User: The target is the elongation factor G-binding protein C-terminal treble-clef zinc-finger domain-containing protein from Oceanithermus.

Target sequence: MAEDCDERSIIARYFPGTPPELWPAGEVLYFRDELGRIVLREAPLELRFEVLERVPSGKPVLCDACKRQRARHEAVFARAELPQADGRHYLYRTFCADTASCAERAEPRHLREILARVILH

Starting minibinder: SKIEELLKKLEEYTDDPEMIDEAKYAYKRKDYEEFIKLIEFLILENDNDDVLEEIFDELIEVVEEEEKQ

Structure prediction before any mutation:
Amino acid sequence: MAEDCDERSIIARYFPGTPPELWPAGEVLYFRDELGRIVLREAPLELRFEVLERVPSGKPVLCDACKRQRARHEAVFARAELPQADGRHYLYRTFCADTASCAERAEPRHLREILARVILH
Amino acid sequence: SKIEELLKKLEEYTDDPEMIDEAKYAYKRKDYEEFIKLIEFLILENDNDDVLEEIFDELIEVVEEEEKQ
């Protein structure tokens, strides 16, 4: 295991003055910000998804975070800018509309799979 | 190519050239997981079930065949 891939090692390298209690100890944050964006964060890694216009209902979709099948009105489509792409390219994902409820169900491993698009080539 | 034909049909039914361009970008990079996700999004956004589902099924078949190579 490369010790420099540890989240705490990344924080120490980029934010050396950060108190250790602020480092997420293997926890992935998943919440709505004040602009209504869906945020996935495992510091210093972050994706901010802008919620897209509601799509027509009728068919269920699968939430990419909690993996539960949702009615279309219970889900939102969202996109986040990919930091490694030259130019403007986005990662598109489907989430439960109710982020707080979804966060109680979501397994960290599935949230990390989404975040992996930030750190994997 | 078959992918180009299918994407052209999909673009005509969905009228979303930006999303089609993103799908072409994913396909060009052989990012098939993202390609399929984008096509699903286009189909679900435009509730035209039978035709779009046929296009989706054909796209999946072509992608699966390419992954074998």
């Amino acid at each position: 295991m490369a010790e420099d891939c540890d989240e705490r090692s990344i924080i120490a390298r980029y934010f050396p003055g950060t108190p250790p209690e602020l480092w997420p100890a293997g926890e992935v944050l998943y919440f709505r910000d004040e602009l209504g964006r869906i945020v996935l964060r495992e510091a210093p890694l972050e994706l901010r998804f802008e919620v897209l216009e509601r799509v027509p209902s009728g068919k269920p979709v699968l939430c990419d975070a909690c993996k539960r099948q949702r009615a279309r009105h219970e889900a939102v489509f969202a996109r986040a800018e990919l930091p490694q792409a030259d130019g403007r390219h986005y990662l598109y994902r489907t989430f439960c509309a109710d982020t707080a409820s979804c966060a109680e169900r979501a397994e960290p491993r599935h949230l990390r799979e989404i975040l992996a698009r930030v750190i994997l080539h | 190519s078959k992918i180009e034909e299918l994407l052209k049909k999909l673009e005509e039914y969905t009228d979303d050239p930006e999303m089609i361009d993103e799908a072409k970008y994913a396909y060009k990079r052989k990012d098939y997981e993202e390609f399929i996700k984008l096509i699903e999004f286009l189909i679900l956004e435009n509730d035209n079930d039978d035709v779009l589902e046929e296009i989706f099924d054909e796209l999946i078949e072509v992608v699966e065949e390419e992954e074998k190579q």

All structures and binding outcomes here are predicted, not measured.

Does lysine in place of the binder's Leu44 favour complex formation?

Advisor: Predicted binding is about the same, so the starting design remains the current lead. Leu44, in helix 3, packs against target Val61 and Phe77. Lysine gives that up and hydrogen-bonds to target Ser57 through the backbone, perhaps an even trade.

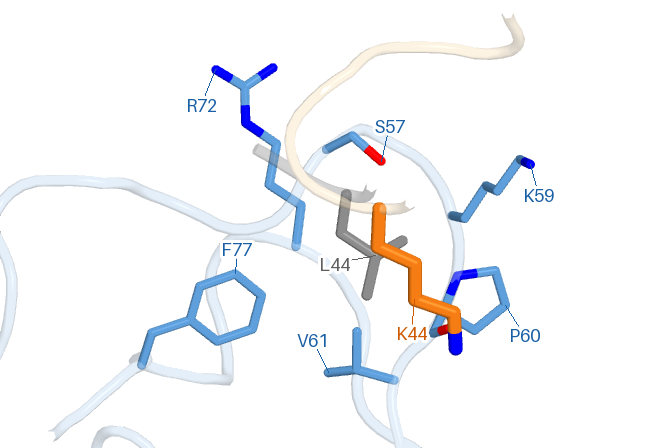
Lysine in place of Leu44 near target Ser57, Val61 and Phe77, with the old side chain gray, the new one orange and target residues blue. Only one of the repeated predictions is pictured each time, with dashes for its possible hydrogen bonds; the text follows the consensus of the predictions, so the two can differ.

User: With tryptophan in place of Glu34, aspartate in place of Leu44 and glutamate in place of Asp49, is binding tightened or loosened?

Advisor: Loosened, by the look of the prediction, with no reliable bound arrangement. Binder Glu34, in helix 3, had a salt bridge to target Arg93, which tryptophan cannot make, and aspartate is a poor substitute for leucine's nonpolar packing. Loop residue Asp49 had no steady contact. The substitutions' separate effects are unknown.

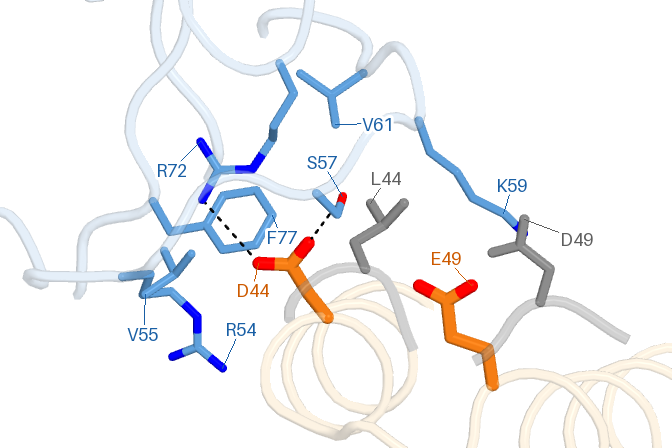
Aspartate in place of Leu44 and glutamate in place of Asp49, with target Lys59, Val61 and Phe77.

User: Is the variant with glutamine in place of Glu18 expected to keep, gain or lose binding?

Advisor: It is likely to gain, and becomes the current lead. This helix 2 residue exchanges a salt bridge with target Arg79 for a hydrogen bond to the backbone of target Arg88 and packing on Tyr90. Binder Asp16 takes over Arg79, so dropping the charge may cost little.

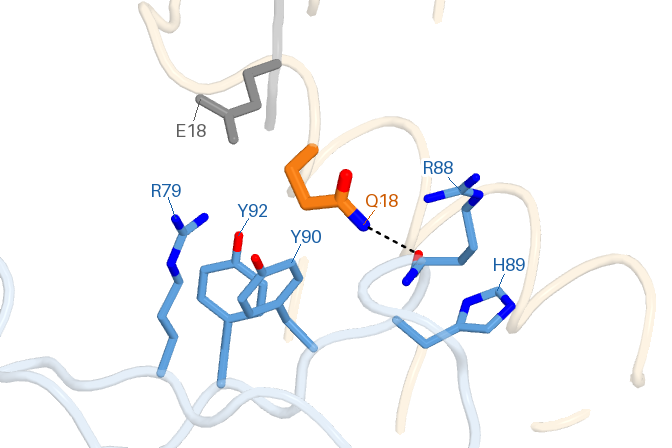
Glutamine in place of Glu18, with target Arg79, Arg88 and Tyr90.

User: Phenylalanine in place of Glu45: good or bad for binding?

Advisor: Good: predicted affinity rises, and this is the new lead. The helix 3 glutamate packed and formed a salt bridge with target Arg54. The ring spreads across target Leu52, Glu53, Arg54 and Phe77. Covering this partly hydrophobic surface apparently outweighs losing that bridge and binder Asp16's bridge to target Arg79.

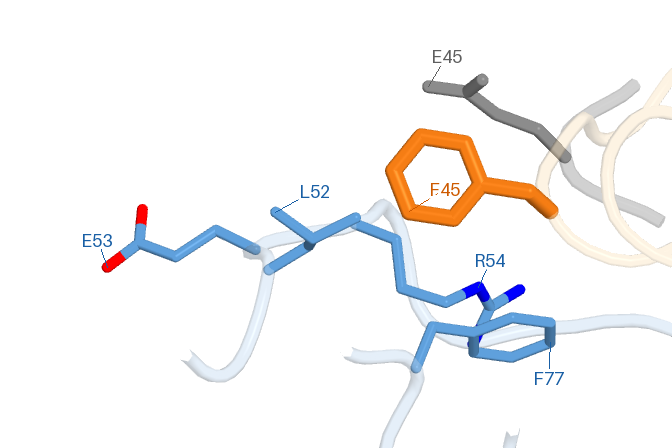
Phenylalanine in place of Glu45, with target Leu52, Glu53, Arg54 and Phe77.

User: Explain what phenylalanine in place of Met19, leucine in place of Glu22 and arginine in place of Lys37 do.

Advisor: They severely impair predicted binding, leaving no dependable pose. In the lead, helix 2 packs Met19 on target Tyr92, while Glu22 hydrogen-bonds to target His89 and the Tyr90 backbone. Leucine's side chain cannot form such bonds. Binder Lys37, in helix 3, pairs with target Asp64, and arginine keeps the charge but adds bulk. Any of the three could be responsible.

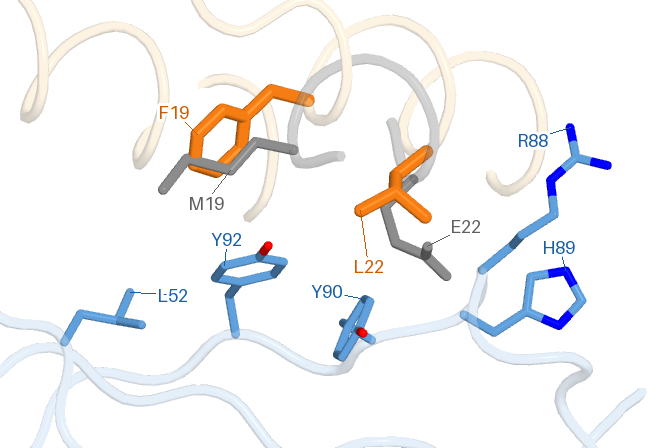
Leucine in place of Glu22 and phenylalanine in place of Met19, with target His89, Tyr90 and Tyr92.

User: Is the complex favoured by lysine in place of Glu34, tyrosine in place of Phe41 and alanine in place of Phe45?

Advisor: It is strongly disfavoured in the prediction, and the binder cannot be placed with confidence. Lysine puts a positive charge where glutamate paired with target Arg93 and Arg117. Tyrosine adds a hydroxyl to a helix 3 ring nestled among target Leu52, Phe77, Tyr92, Arg93 and Thr94, and alanine removes the neighbouring ring. Each plausibly contributes.

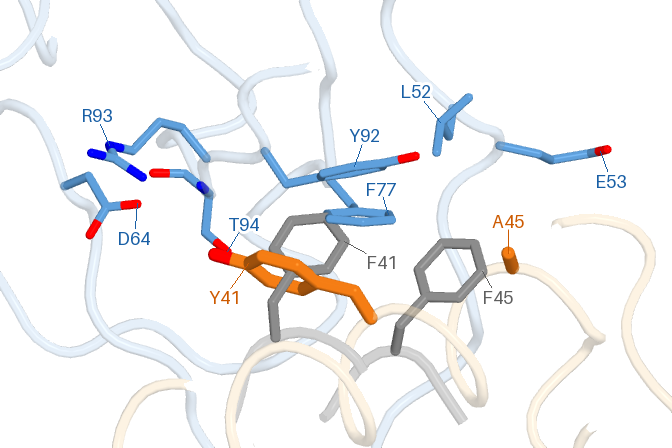
Tyrosine in place of Phe41 and alanine in place of Phe45, with target Leu52, Phe77 and Tyr92.

User: Do leucine in place of Met19 and tyrosine in place of Glu53 tighten or loosen binding?

Advisor: They are predicted to tighten it, and both enter the lead. Leucine packs on target Tyr92 as methionine did. In binder helix 4, tyrosine replaces a salt bridge to target Lys59 with packing against it. These modest differences do not show which substitution helps.

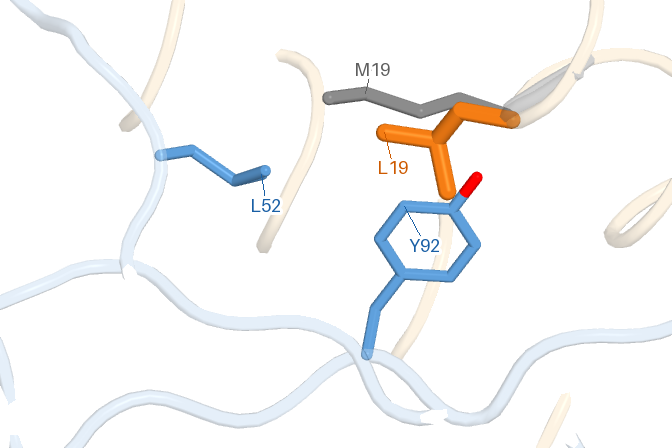
Leucine in place of Met19, with target Leu52 and Tyr92.

User: What is expected with aspartate in place of Glu22, lysine in place of Leu44 and aspartate in place of Asn48?

Advisor: A likely gain in binding, making this the current lead. The shorter Asp22 keeps glutamate's hydrogen bonds and adds one to target Tyr92. Lys44 this time preserves leucine's packing on target Val61 and Phe77. Loop residue 48, previously without a steady partner, forms a salt bridge with target Arg72 and a hydrogen bond to the Lys59 backbone. Binder Tyr53 loses its packing. The new polar contacts may explain the gain, but no substitution can be credited alone.

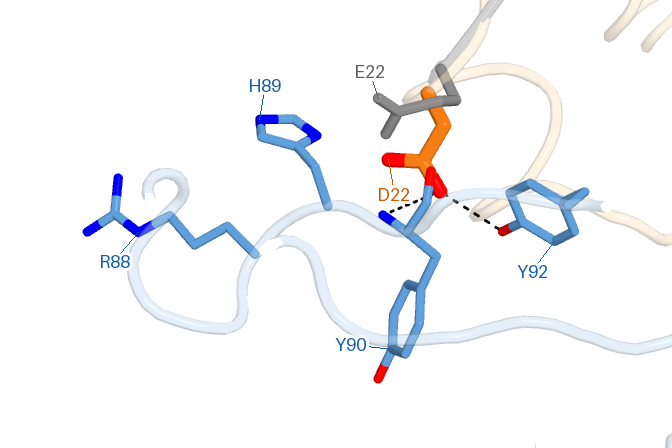
Aspartate in place of Glu22, with target His89, Tyr90 and Tyr92.

User: Is threonine in place of Phe45 good or bad for binding?

Advisor: Bad: predicted binding drops sharply. The ring covered target Leu52, Arg54, Pro56 and Phe77, whereas threonine reaches only Phe77. Binder Asp47 also loses its hydrogen bond to the backbone of target Ser57. A small polar side chain seems unable to span this patch.

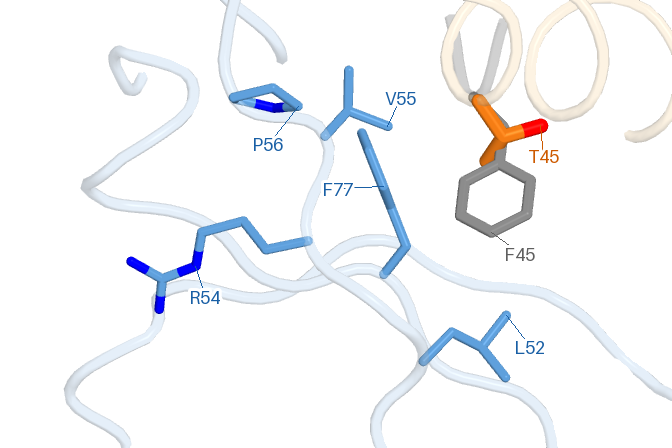
Threonine in place of Phe45, with target Leu52, Arg54, Pro56 and Phe77.

User: What do asparagine in place of Asp21, leucine in place of Phe41 and aspartate in place of Asn46 do?

Advisor: They greatly impair modelled binding. Leu41 keeps target Phe77 and Tyr92 but loses Leu52, Arg93 and Thr94. Binder position 21, in helix 2, only grazes the target either way, and loop position 46 loses a faint contact with target Arg54. The missing ring is the likeliest cause, though it is not isolated here.

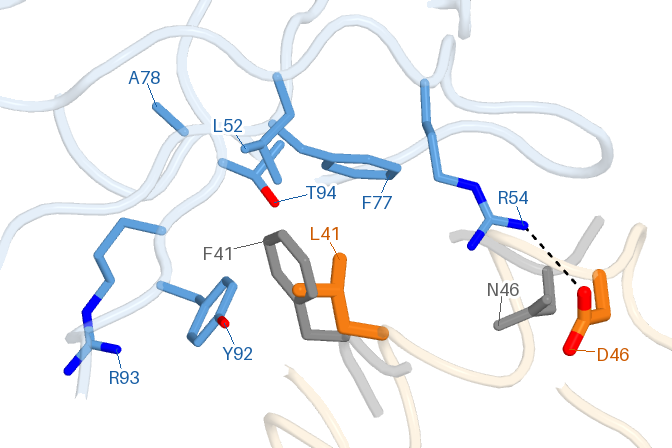
Leucine in place of Phe41 and aspartate in place of Asn46, with target Leu52, Arg54, Phe77 and Tyr92.

User: Does glutamate in place of Lys44 favour or disfavour the complex?

Advisor: It is predicted to disfavour it heavily. Glutamate still touches target Phe77 but loses Val61 and the backbone hydrogen bond to Arg72, and binder Phe41 and Phe45 both lose some packing. Since leucine and lysine performed similarly, the site may want a long or branched hydrocarbon stretch and tolerate a carboxylate poorly.

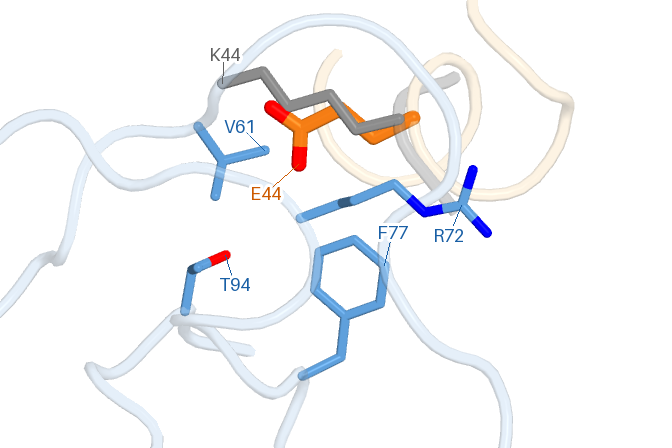
Glutamate in place of Lys44, with target Val61, Arg72 and Phe77.

User: With asparagine in place of Leu19, serine in place of Asp21 and histidine in place of Arg29, is binding tighter or looser?

Advisor: Much looser, according to the prediction. Of these helix 2 residues, Asn19 still touches target Tyr92, Ser21 loses only glancing contacts, and His29 removes a positive charge near target Arg117. Binder Asp16 loses a salt bridge to target Arg54, and other packing slips. A polar residue at 19 may suit the aromatic ring less well, but the contacts do not fully explain the drop.

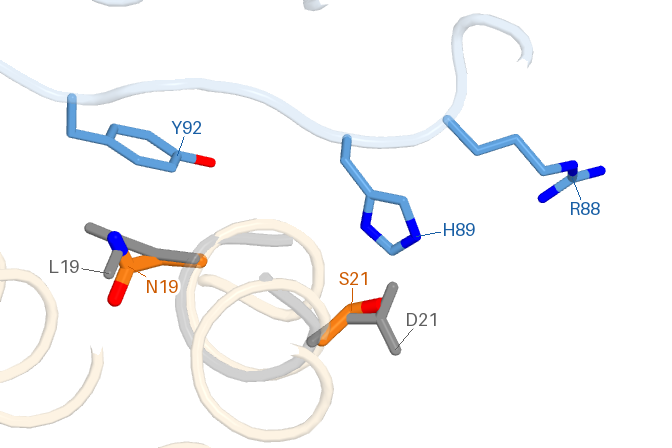
Asparagine in place of Leu19 and serine in place of Asp21, with target Arg88, His89 and Tyr92.

User: Should the variant with phenylalanine in place of Tyr25 keep, gain or lose binding?

Advisor: It is likely to keep it, and the lead retains tyrosine. Either ring packs from helix 2 against target His89 and Leu120, which suggests the hydroxyl is dispensable.

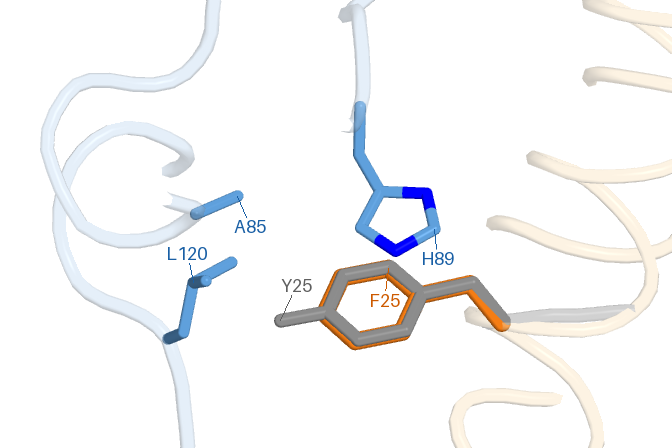
Phenylalanine in place of Tyr25, with target His89 and Leu120.

User: Tryptophan in place of Asp16, asparagine in place of Tyr25 and aspartate in place of Lys37: good or bad for binding?

Advisor: Bad: predicted binding falls steeply, and no trustworthy pose emerges. Tryptophan cannot keep the loop's salt bridge to target Arg54, asparagine removes the ring against target His89 and Leu120, and aspartate would face the like charge of target Asp64. Their shares of the loss cannot be separated.

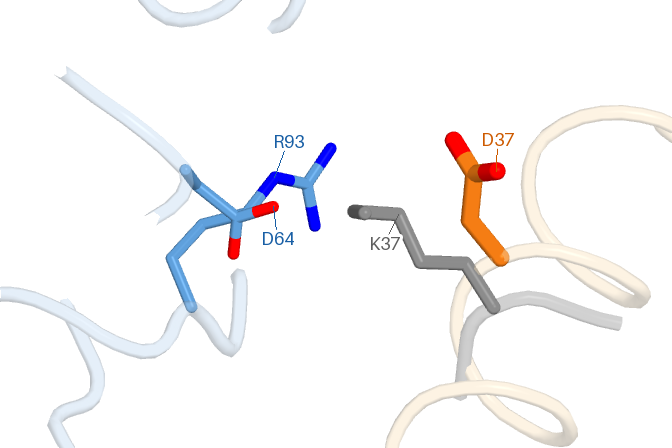
Aspartate in place of Lys37, laid onto the earlier design's pose, with target Asp64 and Arg93.

User: Explain what serine in place of Phe41 does.

Advisor: It drastically impairs predicted binding. Serine keeps only target Phe77, giving up Leu52, Tyr92, Arg93 and Thr94, and binder Lys44 and Phe45 lose contacts too. This lone substitution suggests that the ring anchors helix 3 on the target's strands.

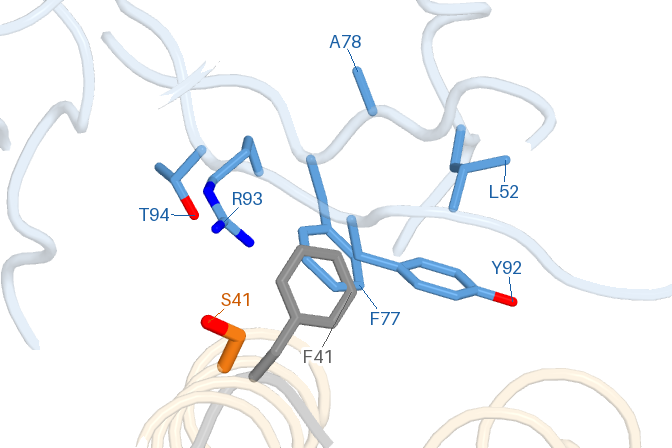
Serine in place of Phe41, with target Leu52, Phe77, Tyr92 and Thr94.

User: Is the complex favoured by methionine in place of Lys37, asparagine in place of Phe41 and glutamine in place of Lys44?

Advisor: It is strongly disfavoured in the prediction, so the lead stands. Met37 loses the salt bridge to target Asp64, Asn41 reaches only target Phe77, and Gln44 trades its packing for a backbone hydrogen bond with target Ser57. Judging by the serine variant, losing the ring could be enough.

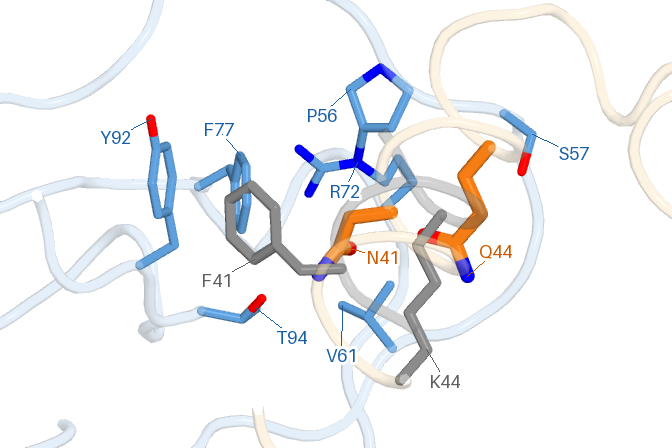
Asparagine in place of Phe41 and glutamine in place of Lys44, with target Ser57, Val61, Phe77 and Tyr92.

User: Which design is best overall, and what does this target want?

Advisor: The best carries Gln18, Leu19, Asp22, Lys44, Phe45, Asp48 and Tyr53. It is predicted to bind far better than the start, with a confidently modelled interface.

Its sequence: SKIEELLKKLEEYTDDPQLIDDAKYAYKRKDYEEFIKLIEFLIKFNDDDDVLYEIFDELIEVVEEEEKQ

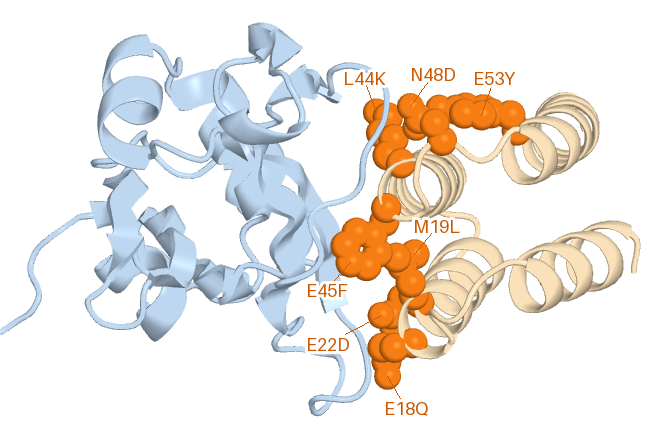
The whole final complex, with the target pale blue, the binder pale orange and side chains that differ from the start as orange spheres.

The predictions favour phenylalanines at binder positions 41 and 45, covering the target surface around Leu52 and Phe77, beside leucine or lysine at 44 against target Val61. On binder helix 2, they favour glutamine over glutamate at 18 and accept either tyrosine or phenylalanine at 25.

With less certainty, because these positions changed only in combinations, they favour a nonpolar residue at 19 against target Tyr92 and an acidic hydrogen-bond acceptor at 22 by target His89. The same caution applies to matching charges: binder Glu34 with target Arg93 and Arg117, binder Lys37 with target Asp64, and binder Asp48 with target Arg72.

The clearest things to avoid are small polar side chains at binder positions 41 and 45 and an acid at 44. Reversing the charge at 34 or 37 also looks risky.